The target is an archaeal Toprim domain-containing protein.

Target sequence: MGHSNRSFPSNDRELLEAIDGWIEDVNMLDEGTVILVEGMKDTTALRTLGVVHPIVEVNKGRNMFDLVSDLRSEGCVNLVILTDWDRTGGIIASRIRKACSRLGVDYDLDRRRELSFLVGKWISCVESLPVFISHLDR

Starting antibody Fv, with heavy (HC) and light (LC) chains each numbered sequentially: VH: EVKLLESGPGLVQPSQTLSLTCTVSGFSLTKYSVSWVRQPPGKGLEWIAAITHRGYTYYNSALKSRLSINRDTSKSQVFLKMNSLQTEDTAIYFCTRLPSSPERAYWGPGTMVTVSS VL: DIQMTQSPPSLSASLGDKVTITCQASQDIDEELAWYQQKPGKAPRQLIRYADDLELGTPSRFSGSGSGRDFSFSISNVASEDIASYYCLQSFHGYTFGAGTKLEIK

All structures and binding outcomes described here are computed, not measured.

## Variant 1: HC P99A

Carrying HC P99A, the antibody is predicted to bind more strongly than the starting design. Neither proline nor alanine at this CDR-H3 position keeps a target contact, but nearby HC Ser101 trades packing against target Asp108 for a hydrogen bond to the target Tyr107 backbone. Removing the proline may let the loop settle differently. This variant becomes the working design.

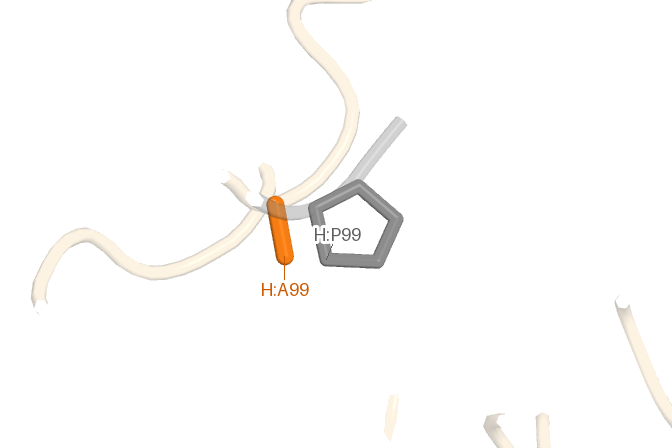
HC P99A is shown with the old side chain gray and the new one orange; target residues, blue in other close-ups, are too distant to appear. Here and below, any dashes link polar atoms that lie close in one sampled model; the text goes by what most predictions agree on, which may be fewer bonds.

## Variant 2: HC P102N + LC E31D

The predicted interface for HC P102N + LC E31D is likely on a par with the working design's. In CDR-H3, Asn102 still lies against target Asp106 and adds a hydrogen bond to the target Tyr107 backbone, while HC Ser101 loses its own. In CDR-L1, Asp31 retains glutamate's hydrogen bond to target Ser94 and salt bridge to target Arg97. Contacts appear mostly redistributed, and neither mutation is kept.

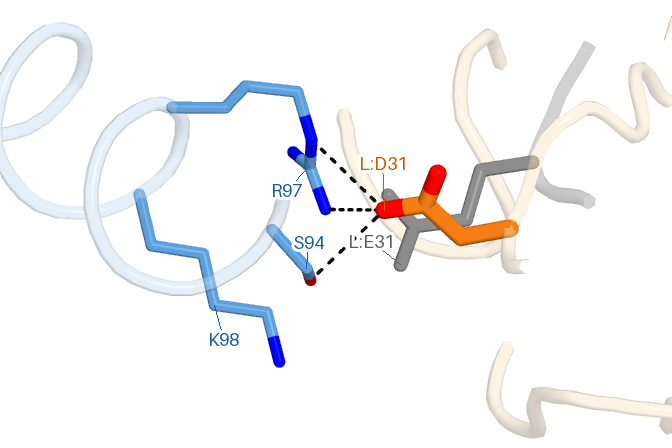
LC E31D is shown with target Ser94, Arg97 and Lys98.

## Variant 3: LC R49N + LC D52Y

Introduced into the working design, LC R49N + LC D52Y greatly weakens predicted binding. Beforehand, framework Arg49 only grazes target Tyr107, whereas CDR-L2 Asp52 forms salt bridges with target Arg97 and Lys98. The variant cannot be placed reliably on the target, so its contacts are unknown. Lost charge pairing is a plausible cause, although the framework change may contribute. Both mutations are discarded.

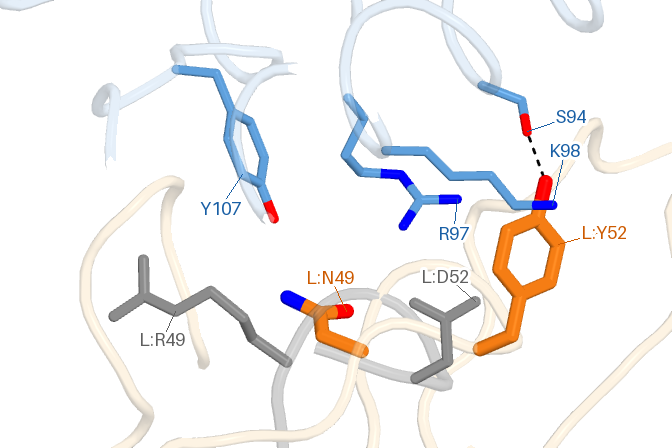
LC R49N + LC D52Y is shown with target Ser94, Arg97, Lys98 and Tyr107.

## Variant 4: HC Y58E

With HC Y58E, the antibody's computed binding roughly matches that of the working design. Neither tyrosine nor glutamate at this CDR-H2 position holds a persistent contact in this background, which may explain why the added charge matters little. The mutation is not kept.

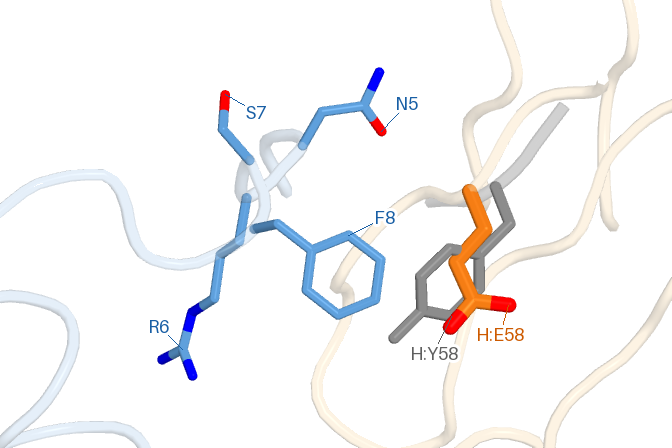
HC Y58E is shown with target Asn5, Arg6, Ser7 and Phe8.

## Variant 5: HC Y58R + LC H93S

For HC Y58R + LC H93S, the modelled interface is probably as good as the working design's. HC Arg58 gains packing against target Phe117, while CDR-L3 position 93 gives up its contact with that ring, so the changes may offset each other. LC Asp52 also loses its salt bridge to target Lys98. The working design stays unchanged.

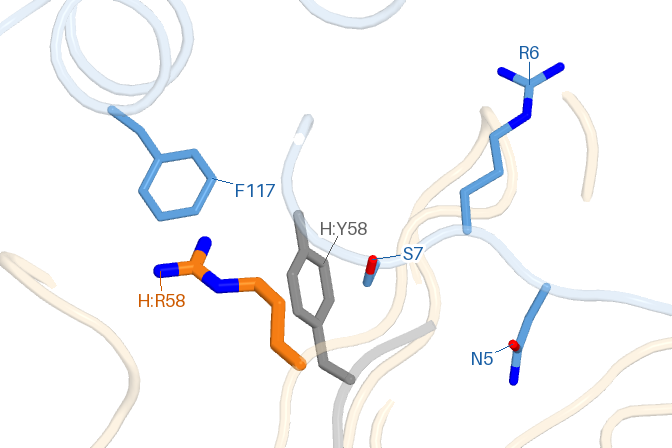
HC Y58R is shown with target Asn5, Arg6, Ser7 and Phe117.

## Variant 6: HC P102R + LC D30Q

Built into the working design, HC P102R + LC D30Q tightens predicted binding. HC Arg102 forms a salt bridge with target Asp106, where proline offers only packing. In CDR-L1, Asp30 scarcely reaches target Arg112, but Gln30 hydrogen-bonds to it and to the backbone of target Trp85 and Asp86. Glutamine is longer and, unlike aspartate, can donate hydrogen bonds. Either mutation could account for the gain, and both are carried forward.

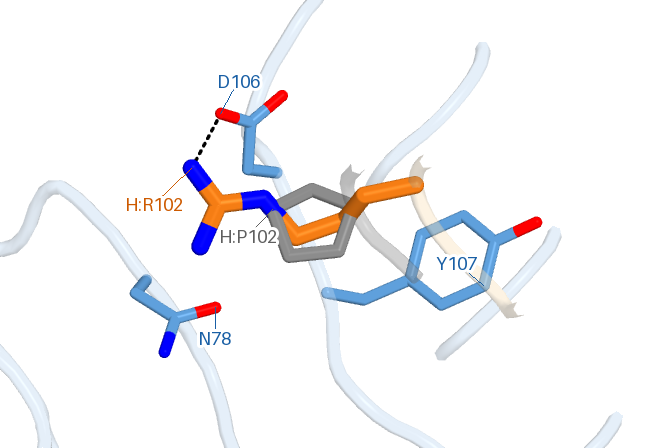
HC P102R is shown with target Asn78, Asp106 and Tyr107.

## Variant 7: HC S100D + LC Y50D

Carrying HC S100D + LC Y50D, the antibody is expected to bind more weakly than the working design. CDR-H3 Ser100 only brushes target Asp110, whereas Asp100 presses a like charge against it. In CDR-L2, Tyr50 rests against target Arg97, Tyr107 and Leu109; Asp50 keeps the first contact, hydrogen-bonds to the second residue and loses the third. Repulsion, reduced nonpolar contact or both may be responsible. The pair is dropped.

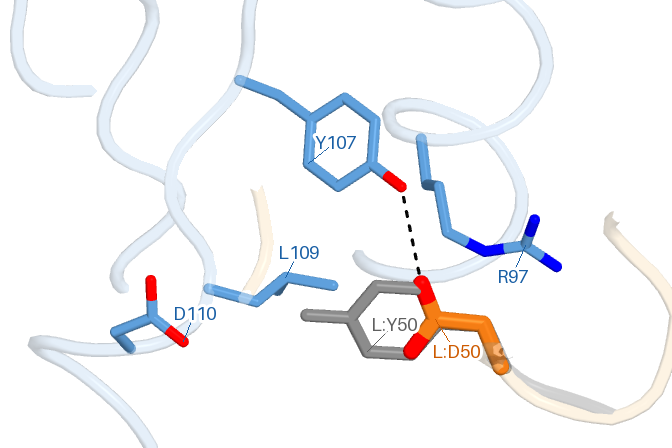
LC Y50D is shown with target Arg97, Tyr107, Leu109 and Asp110.

## Variant 8: HC S101V

The computed interface for HC S101V is likely worse than that of the working design. CDR-H3 Ser101 hydrogen-bonds to target Asp110 and the target Leu109 backbone. Valine keeps a main-chain bond to target Asp110 and some packing, but loses both side-chain bonds and the contact with target Tyr107. This single mutation suggests that the site favors a small hydroxyl-bearing residue, and serine stays.

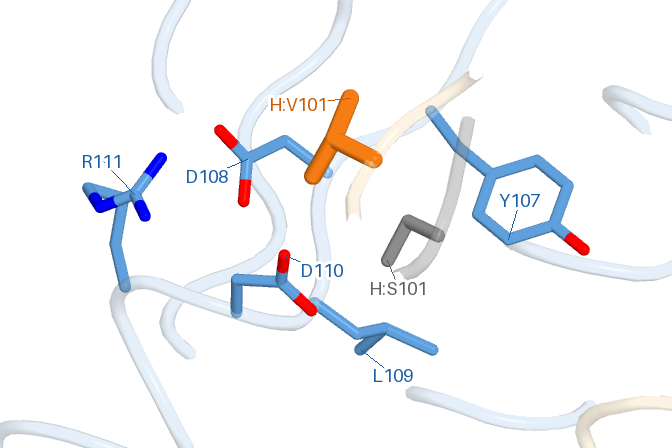
HC S101V is shown with target Tyr107, Asp108, Leu109 and Asp110.

## Variant 9: HC S100T

Placed in the working design, HC S100T preserves predicted binding. Threonine, like serine, is neutral and makes only marginal contact with target Asp110, so its extra methyl group seems to add little. It is not adopted.

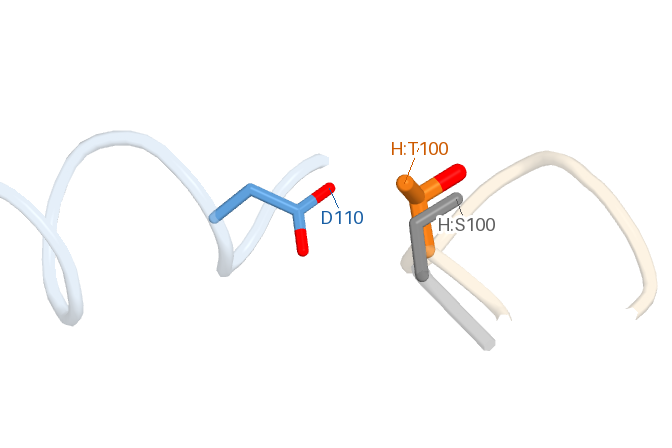
HC S100T is shown with target Asp110.

## Variant 10: LC Y50K + LC D53I

With LC Y50K + LC D53I, the antibody forms a weaker modelled interaction than the working design does. LC Lys50 makes only glancing contacts in place of tyrosine's packing against target Arg97, Tyr107 and Leu109. LC Ile53 touches target Arg97 but cannot reproduce aspartate's salt bridge. A less acidic CDR-L2 with poorer packing probably suits this patch less well, although the two effects cannot be separated. Neither mutation is retained.

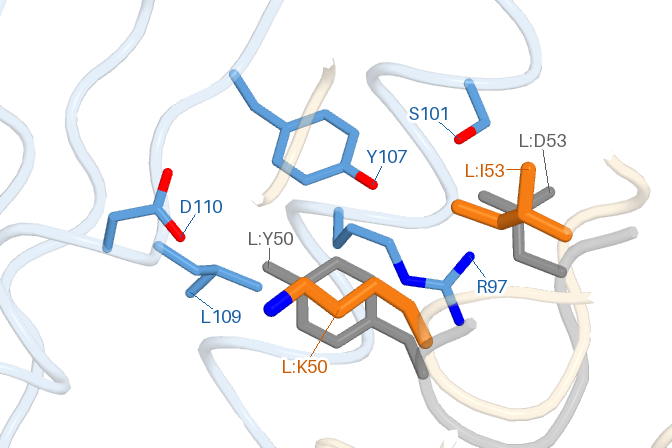
LC Y50K + LC D53I is shown with target Arg97, Ser101, Tyr107, Leu109 and Asp110.

## Variant 11: LC F92S + LC G94L

The predicted interface for LC F92S + LC G94L is likely better than the working design's. In CDR-L3, Phe92 and Gly94 hardly reach target Arg113 and Phe117, respectively. Now the LC Ser92 backbone hydrogen-bonds to target Ser116, and LC Leu94 gives target Phe117 a hydrophobic partner.

The antibody also shifts: HC Gly55 and Tyr56 lose contacts with target Arg6, and HC Tyr56 settles against target Glu14, Leu15 and Leu118. The gain may reflect the local contacts or this repositioning, and neither mutation can be credited alone. Both join the working design.

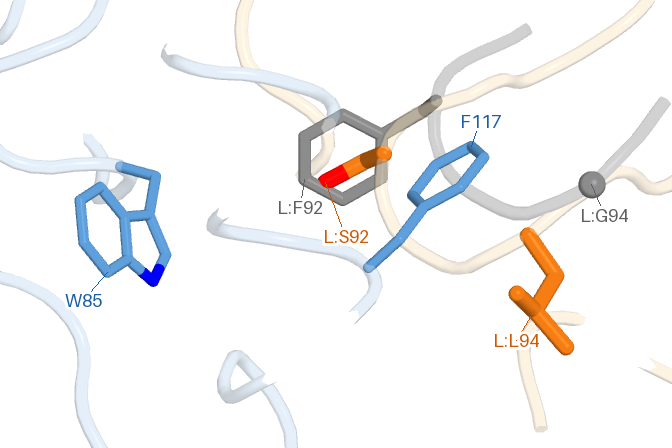
LC F92S + LC G94L is shown with target Trp85 and Phe117.

## Variant 12: HC Y56T + LC Y50L

Added to the working design, HC Y56T + LC Y50L leaves computed binding about the same. LC Leu50 reproduces tyrosine's packing against target Arg97, Tyr107 and Leu109, suggesting that nonpolar bulk suffices. In CDR-H2, the smaller Thr56 gives up most of tyrosine's contact with target Glu14, Leu15, Ala18 and Leu118, and LC Asp53 loses its salt bridge to target Arg97. The contacts do not explain why these losses are tolerated. Both tyrosines stay.

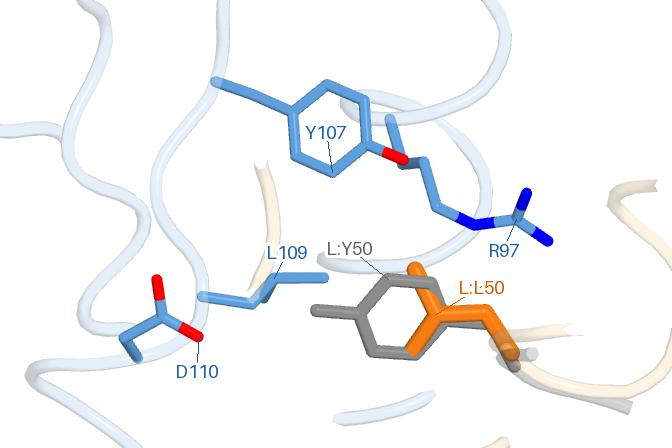
LC Y50L is shown with target Arg97, Tyr107, Leu109 and Asp110.

## Variant 13: LC D28G

Carrying LC D28G, the antibody is predicted to bind about as well as the working design. CDR-L1 Asp28 lies against target Arg87 without forming a salt bridge, and glycine removes this apparently dispensable contact. The mutation is not carried forward.

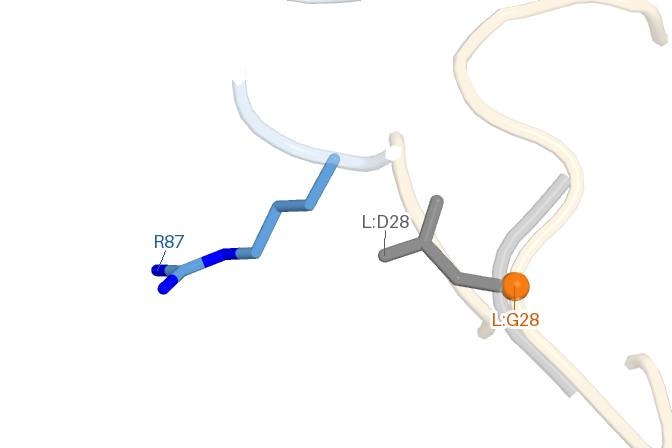
LC D28G is shown with target Arg87.

## Variant 14: LC S91W + LC L94M

For LC S91W + LC L94M, the modelled interface is likely poorer than the working design's. In CDR-L3, Trp91 keeps serine's packing against target Arg113 and adds a main-chain hydrogen bond to it, but Met94 lacks leucine's steady contact with target Phe117. The antibody moves, taking HC Tyr56 from target Glu14 and Leu15 back to target Arg6 and Pro9. Tryptophan's bulk or methionine's flexibility may unsettle the fit. Neither mutation is kept.

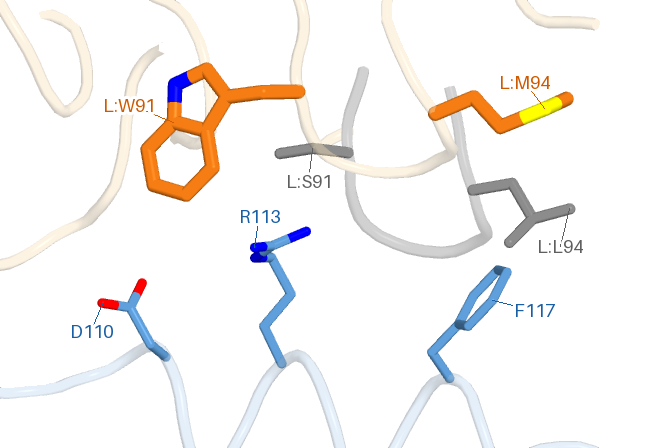
LC S91W + LC L94M is shown with target Asp110, Arg113 and Phe117.

## Final design and target preferences

The best design combines HC P99A + HC P102R + LC D30Q + LC F92S + LC G94L. It is predicted to bind far better than the starting antibody, with a confidently modelled interface.

Final sequence: VH: EVKLLESGPGLVQPSQTLSLTCTVSGFSLTKYSVSWVRQPPGKGLEWIAAITHRGYTYYNSALKSRLSINRDTSKSQVFLKMNSLQTEDTAIYFCTRLASSRERAYWGPGTMVTVSS VL: DIQMTQSPPSLSASLGDKVTITCQASQDIQEELAWYQQKPGKAPRQLIRYADDLELGTPSRFSGSGSGRDFSFSISNVASEDIASYYCLQSSHLYTFGAGTKLEIK

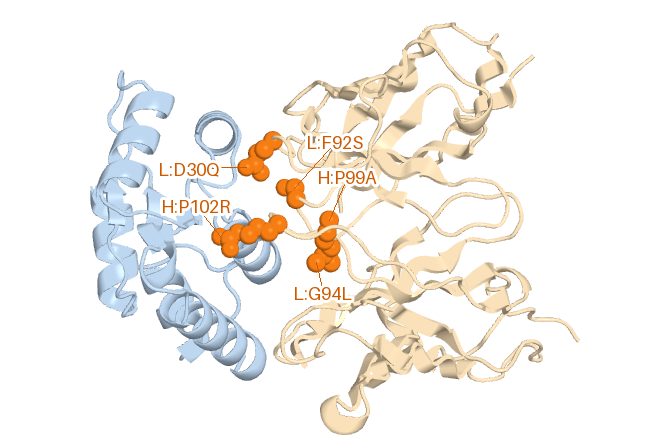
The final complex is shown with the target pale blue, the antibody pale orange and side chains that differ from the start as orange spheres.

On the HC, the predictions favor alanine over proline at 99 and serine at 101, whose hydroxyl engages target Leu109 and Asp110. Single mutations support both preferences. HC Arg102, favored as part of a pair, ends up hydrogen-bonding to target Asn78 and packing against target Asp106. HC His53 and Arg54 complement the acidic target Glu24–Asp25 patch, although no variant tests them.

On the LC, where the evidence comes mostly from paired mutations, the predictions favor acidic residues at 31, 52 and 53 facing target Arg97 and Lys98, and tyrosine or leucine at 50. They also favor glutamine at 30 near target Arg112, serines at 91 and 92, and leucine at 94 against target Phe117. LC 28 and HC 56 and 58 appear more permissive.

The predictions argue against valine at HC 101 and, less directly, against an acid at HC 100, a charge at LC 50, removing the CDR-L2 acids, and combining tryptophan at LC 91 with methionine at LC 94.